Minibinder variants against a Burkholderiaceae DUF192 domain-containing protein

A phenylalanine on one strand of the target, a DUF192 domain-containing protein from Burkholderiaceae, meets the starting binder in two ways. Its backbone pairs with a strand of the 65-residue minibinder, while binder side chains gather around it.

Target sequence: MRFACLKVEGRDAGISVSITQTVRERMRGLLGRDSLPAGEALLLERCGSVHTFGMRFEIDVLFLDRRERVVAIHHDVRKHRVLFNLRAVHTLEMPAGAARARGLAVGDCLVFEAAS

Starting binder: MFMPVLVSLAFEVVEENGGDVNWNPDEWERLTKRAQEISGEKVPEKEYEMNVYLAFVEYHAIFNQ

Predicted complex (target, then binder):
């Protein structure tokens, strides 16, 4: 896992992002967790599909293109869903409600700035 | 064979939904049953969710090369 700070349209969103680095990490995602704390998110790089099988909480799912622009937002995704977006190159998972709380919208440019 | 058929059907659904899909259990059950009918192969019901997910993963890998 790598760690980054999320910036939205050049502004610090106050969100700490874990970035998957292995196929196992991408496949695992948030499985086995009871929650995702406010101010945390998971980025699945090179991932355009998501499942919520076995999830214990709801999430927001944002699909990002190769330039890290938001191409779709799915709010409050329940368990037992399969999501896919044809334009997606990366997928960002956030706590349910976090996308609205941060004012994220389709077309926003995201930057994942490495934590030092 | 079941998975090639499922992948083909997943492709049709993606196109019908403008490239953005959020499926519930009823939708993937229908897709899986169609794939079983076409292929002549049955898969365990407990594997339906994972098979549909893997079909989208495989479709995405093909489409985004």
């Amino acid at each position: 896992m790598r760690f980054a700070c999320l910036k939205v349209e050049g502004r610090d969103a106050g969100i700490s992002v874990s970035i998957t680095q292995t196929v196992r990490e991408r496949m695992r995602g948030l499985l086995g967790r009871d929650s995702l704390p406010a101010g945390e998110a998971l980025l699945l790089e090179r991932c355009g599909s998501v499942h919520t099988f076995g999830m214990r909480f709801e999430i927001d799912v944002l699909f990002l293109d190769r330039r890290e622009r938001v191409v779709a937002i799915h709010h409050d995704v329940r368990k037992h869903r399969v999501l896919f977006n044809l334009r997606a190159v990366h997928t960002l998972e956030m706590p349910a409600g976090a996308a609205r709380a941060r004012g994220l919208a389709v077309g926003d440019c995201l930057v994942f700035e490495a934590a030092s | 064979m079941f998975m090639p058929v499922l992948v083909s059907l997943a492709f049709e659904v993606v196109e019908e939904n403008g490239g953005d899909v959020n499926w519930n259990p009823d939708e993937w059950e229908r897709l899986t049953k169609r794939a079983q009918e076409i292929s002549g192969e049955k898969v365990p019901e407990k594997e339906y969710e994972m098979n549909v997910y893997l079909a989208f993963v495989e479709y995405h890998a093909i489409f985004n090369q």

That residue is target Phe84. All structures and binding changes here are computed predictions, not measurements. Each candidate edits the incumbent, the best binder so far.

Candidate 1. Glutamate 49 to lysine and methionine 50 to phenylalanine alter helix 3, where the original residues touch target Phe53 and His51, respectively. The variant looks like a worse binder than the incumbent in the prediction. No reliable pose emerges, and the effects of charge reversal and added bulk cannot be separated.

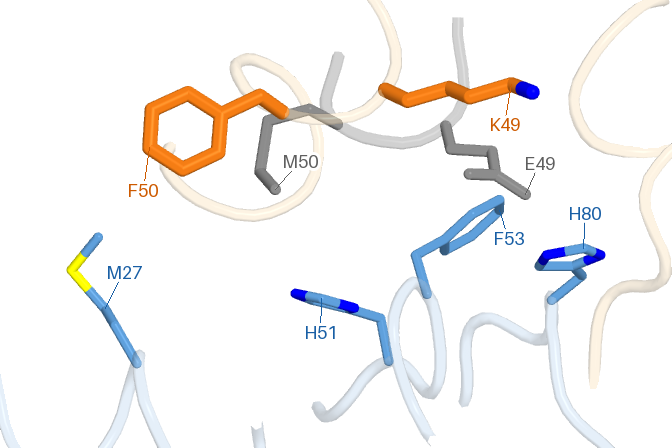
Glutamate 49 to lysine and methionine 50 to phenylalanine (old side chains gray, new orange), with target Met27, His51, Phe53 and His80 in blue. Throughout, dashed lines are the polar contacts of just the one model drawn; a bond that most other predictions lack is treated as absent in the text.

Candidate 2. Tryptophan 23 to leucine changes a strand residue that pairs with the backbone of target Val82. For binding, the edit is predicted to be very harmful. The binder cannot be placed with confidence. Leucine can make the same backbone bond, so that contact does not explain the loss.

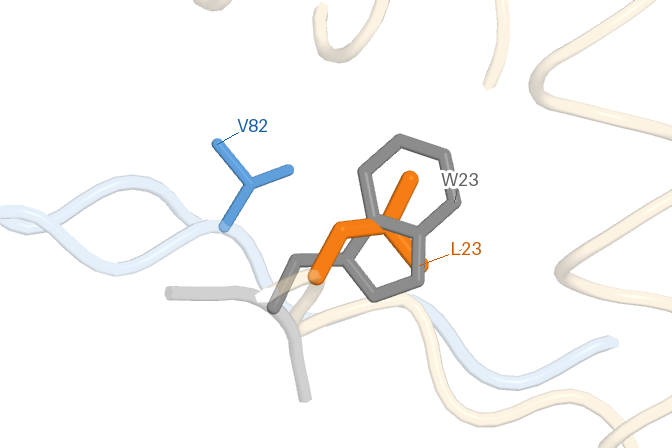
Tryptophan 23 to leucine beside target Val82, with the variant laid onto the incumbent's pose.

Candidate 3. Aspartate 20 to serine comes with tyrosine 59 to tryptophan. The strand's Asp20 hydrogen-bonds to target His74 and Asn85, while Tyr59 in helix 3 rests against target Phe84 and Leu86. If both edits are made, binding is likely to be poorer. The pose is uncertain; lost polar bonds or crowding by the larger ring could be responsible.

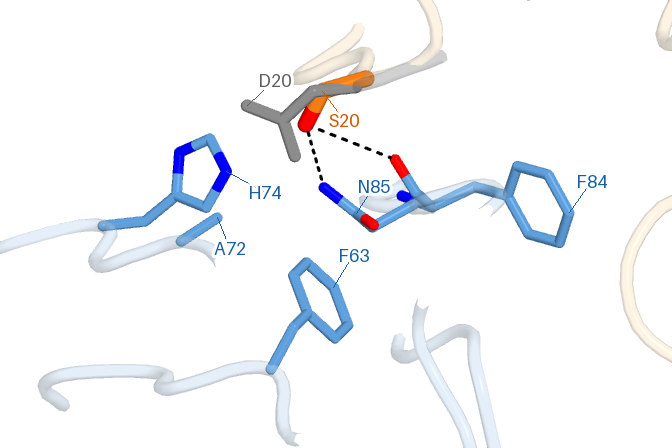
Aspartate 20 to serine near target His74, Phe84 and Asn85.

Candidate 4. Aspartate 20 to asparagine removes the charge beside target His74. Histidine 60 to glutamine replaces a helix 3 residue that touches target Gly48 and Phe84 and bonds to the Ala88 backbone. In the calculation, the pair appears to compromise binding. No dependable pose shows which edit matters.

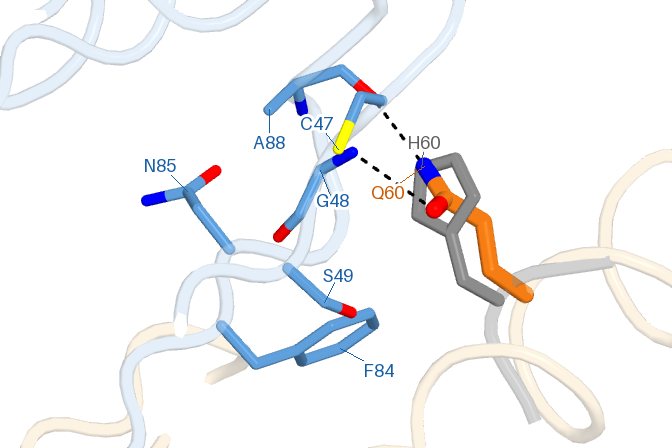
Histidine 60 to glutamine near target Gly48, Phe84 and Ala88.

Candidate 5. Glycine 19 to histidine adds a side chain to a loop residue whose backbone bonds to that of target Leu86. The variant is predicted to bind worse. Its contacts are unresolved, but the turn into the strand may need backbone angles that glycine adopts most easily.

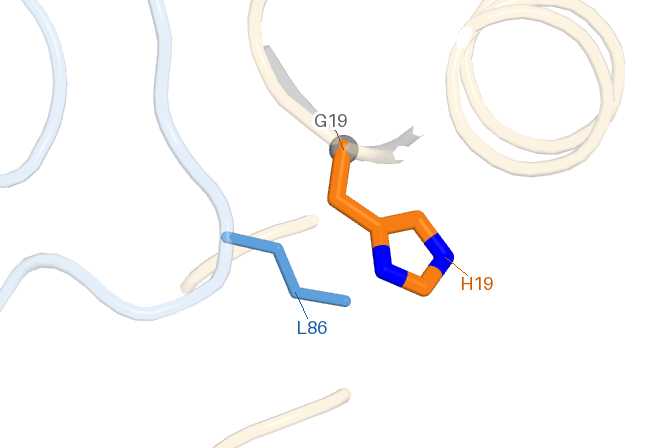
Glycine 19 to histidine beside target Leu86.

Candidate 6. Valine 21 to leucine lengthens a strand residue that both pairs with and leans on target Phe84. The edit is annotated as reducing predicted affinity. No clear pose results. Valine's compact, beta-branched shape plausibly suits the strand better.

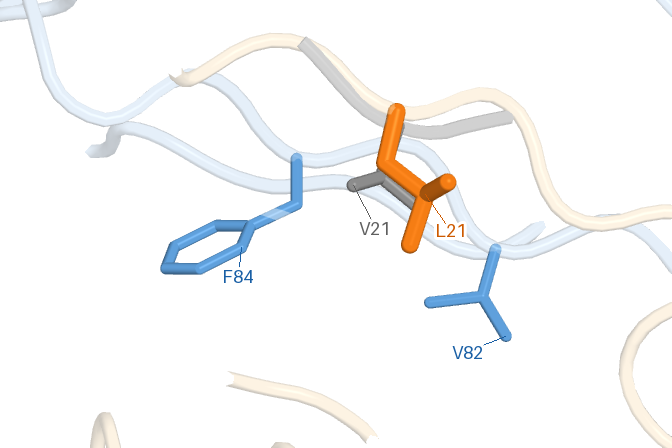
Valine 21 to leucine near target Val82 and Phe84.

Candidate 7. Aspartate 20 to isoleucine replaces the polar partner of target His74 and Asn85, and phenylalanine 56 to isoleucine removes a helix 3 ring covering target Val82 and Phe84. As modelled, this looks like a far worse binder. Its placement is unreliable, and either loss could contribute.

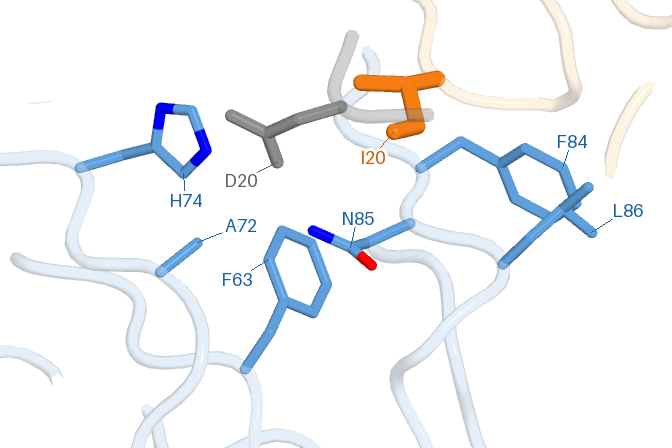
Aspartate 20 to isoleucine near target His74, Asn85 and Leu86.

Candidate 8. Aspartate 20 to glutamate extends the acid facing target His74 and Asn85 by one carbon. The computed effect on binding is harmful. There is no trustworthy pose, but since the charge is unchanged, reach probably matters. The starting design remains the incumbent.

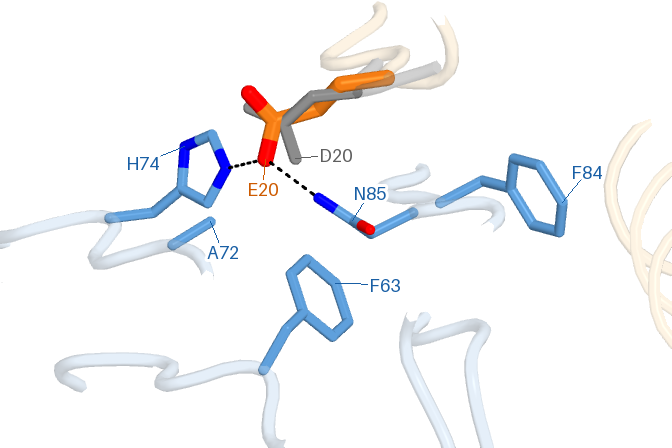
Aspartate 20 to glutamate near target Ala72, His74 and Asn85.

Candidate 9. Valine 21 to methionine changes the strand's contact with target Phe84. Tyrosine 53 to phenylalanine takes the hydroxyl off a helix 3 ring touching target Met27, Ser49, Val50 and His51. With both, binding is expected to be poorer. The complex is too uncertain to assign a cause.

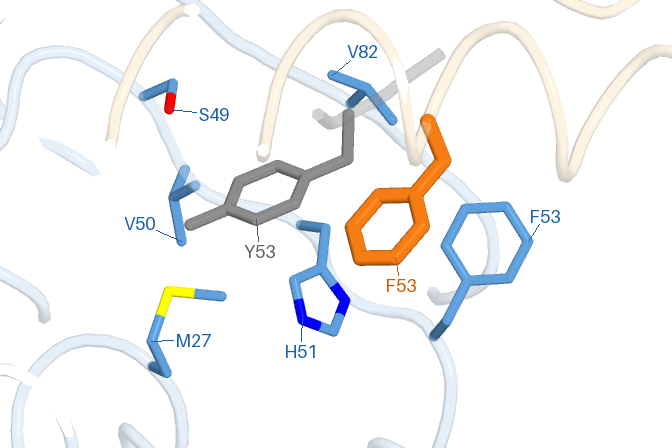
Tyrosine 53 to phenylalanine near target Met27, Ser49, Val50 and His51.

Candidate 10. Tryptophan 28 to isoleucine shrinks a helix 2 residue lying against target His80, Arg81 and Val82, and tyrosine 59 to valine shrinks one against target Phe84 and Leu86. In the calculation, the pair appears to boost binding greatly, and this candidate becomes the incumbent. Ile28 retains only target Val82, and Val59 only target Phe84. Binder Asn22 gains a backbone hydrogen bond to target Arg81, while Asp20 and Asn24 lose packing against target Asn85 and Arg81, respectively. Smaller side chains may let the binder seat better, though neither edit can be credited alone.

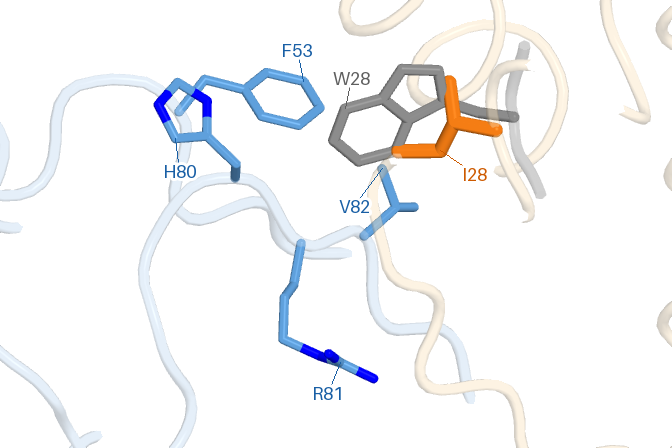
Tryptophan 28 to isoleucine near target His80, Arg81 and Val82.

Candidate 11. Asparagine 24 to arginine changes a loop residue grazing target His80 and Arg81, while phenylalanine 56 to asparagine replaces the ring over target Val82 and Phe84. The variant is predicted to bind far worse. Arg24 reaches target Arg81, but Asn56 keeps only target Phe84, which binder Val21 no longer lies against. A polar group on this hydrophobic patch and the neighbouring positive charges are both plausible costs.

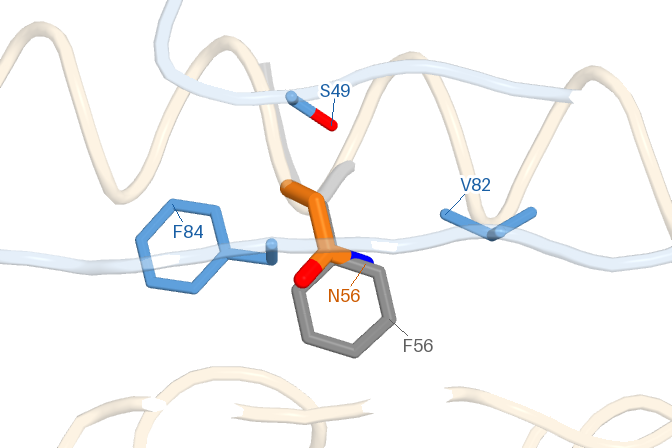
Phenylalanine 56 to asparagine near target Ser49, Val82 and Phe84.

Candidate 12. Tryptophan 23 to leucine is tried on the present incumbent, again at the strand position paired with target Val82. The annotation is a predicted gain in affinity, and the edit is kept. The backbone bond persists. Binder Asp20 now packs against target His74 and Asn24 against target Arg81, while Asn22 loses its backbone bond. The reversal from candidate 2 suggests that leucine's fit depends on the smaller residues at binder position 28, 59 or both.

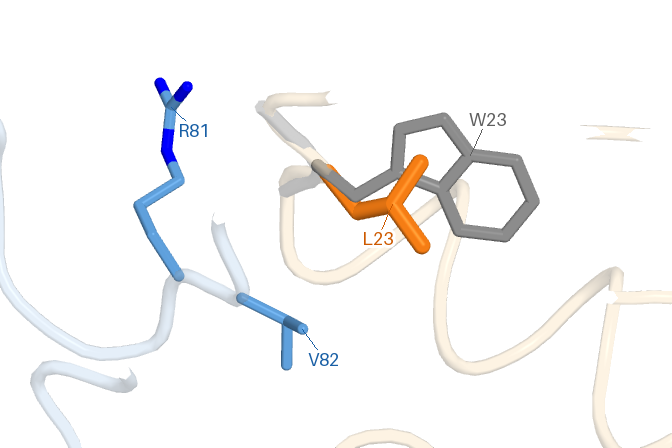
Tryptophan 23 to leucine beside target Arg81 and Val82.

Candidate 13. Asparagine 22 to methionine replaces a strand residue that hydrogen-bonds to target His74 and Arg81 and touches Leu83. Phenylalanine 63 to leucine changes a helix 3 contact with target Leu86. The modelled variant looks like a better binder, and both edits carry forward. Met22 lies across target Val77, Arg81 and Leu83, and Leu63 still meets target Leu86. Binder Pro25 replaces Asn24 against target Arg81, and His60 gains a bond to the target Asn85 backbone. Nonpolar packing at position 22 may outweigh the lost hydrogen bonds, but its share is not isolated.

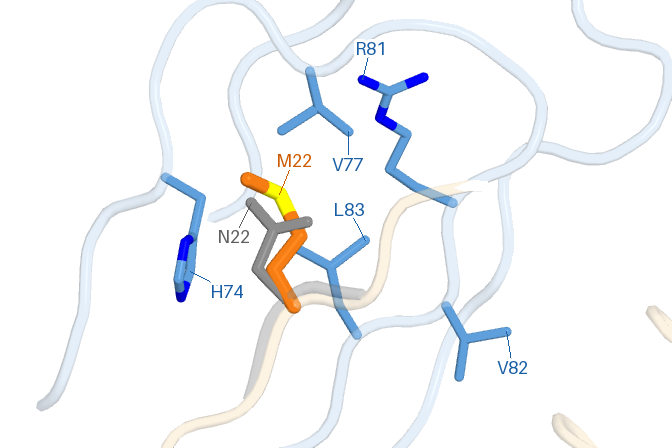
Asparagine 22 to methionine near target His74, Val77, Arg81 and Leu83.

Candidate 14. Phenylalanine 56 to tyrosine adds a hydroxyl to the ring over target Val82 and Phe84. Asparagine 64 to tryptophan enlarges a helix 3 residue bonded to the target Leu86 backbone. For binding, the pair is predicted to be harmful. Both positions keep their contacts and Trp64 adds target Arg87 and Val89, but binder Val21 loses its packing against target Phe84 and His60 its bond to target Asn85. The extra bulk may unsettle the centre of the interface.

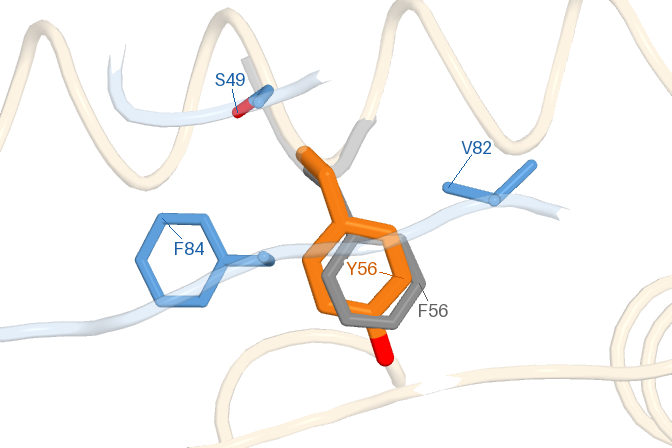
Phenylalanine 56 to tyrosine near target Ser49, Val82 and Phe84.

Candidate 15. Tyrosine 53 to serine removes the ring against target Ser49, Val50, His51 and Phe53, and phenylalanine 56 to lysine removes the one against target Val82 and Phe84. If both are made, binding is expected to be far poorer. No credible pose remains, probably because helix 3 loses much of its hydrophobic face.

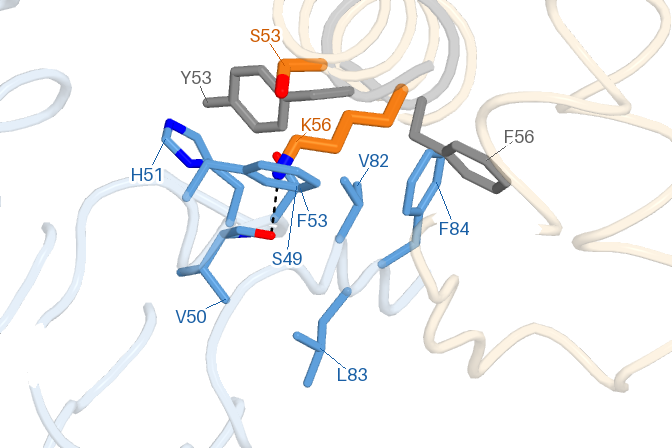
Tyrosine 53 to serine and phenylalanine 56 to lysine near target Val50, His51, Val82 and Phe84.

Candidate 16. Tyrosine 53 to phenylalanine, now alone, edits the ring against target Ser49, Val50, His51 and Phe53. The computed effect appears neutral, and the incumbent stays. The new ring keeps those contacts and adds target Val82, so the hydroxyl seems dispensable. This points to Met21 as the liability in candidate 9, although the background differs.

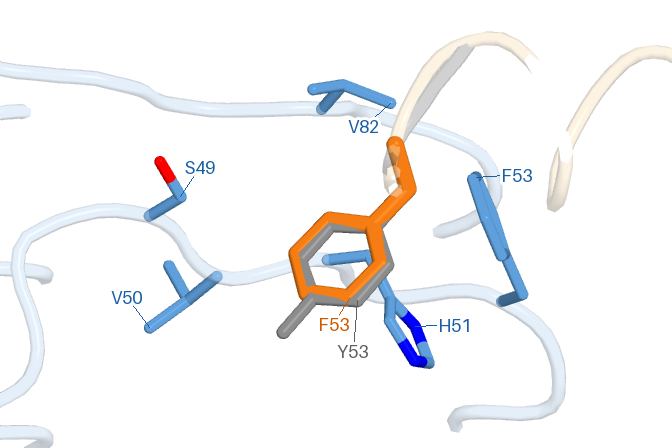
Tyrosine 53 to phenylalanine near target Ser49, Val50, His51 and Val82.

The best design is candidate 13, predicted to bind far better than the start. It carries Met22, Leu23, Ile28, Val59 and Leu63.

Final binder: MFMPVLVSLAFEVVEENGGDVMLNPDEIERLTKRAQEISGEKVPEKEYEMNVYLAFVEVHAILNQ

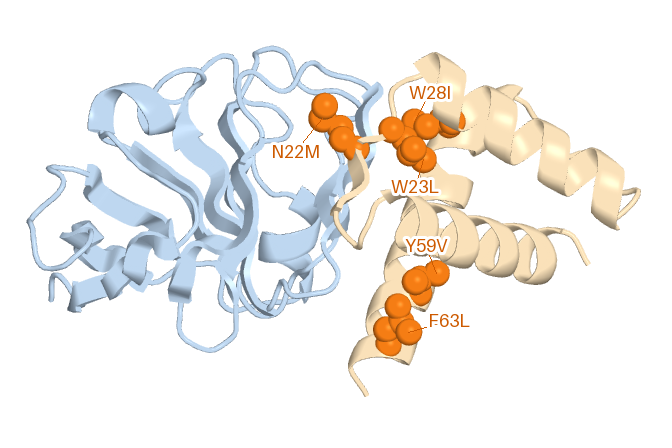
The final complex, with the target pale blue, the binder pale orange and side chains that differ from the start as orange spheres.

The predictions favor a binder whose positions 19, 21 and 23 pair with the backbone of target Leu86, Phe84 and Val82. Along this stretch they prefer glycine at 19, a short acid at 20 for target His74 and Asn85, and valine at 21. On helix 3, the favored designs keep aromatic rings at 53 and 56, with tyrosine or phenylalanine serving at 53, and histidine at 60.

Around that core, the predictions favor aliphatic side chains at 28 and 59 and at 22 and 63, each judged as a pair. Leucine at 23 is favored only after the first pair is in place. The predictions argue against lengthening residues 20 or 21 and, on the evidence of paired edits, against replacing Phe56, which covers target Val82 and Phe84.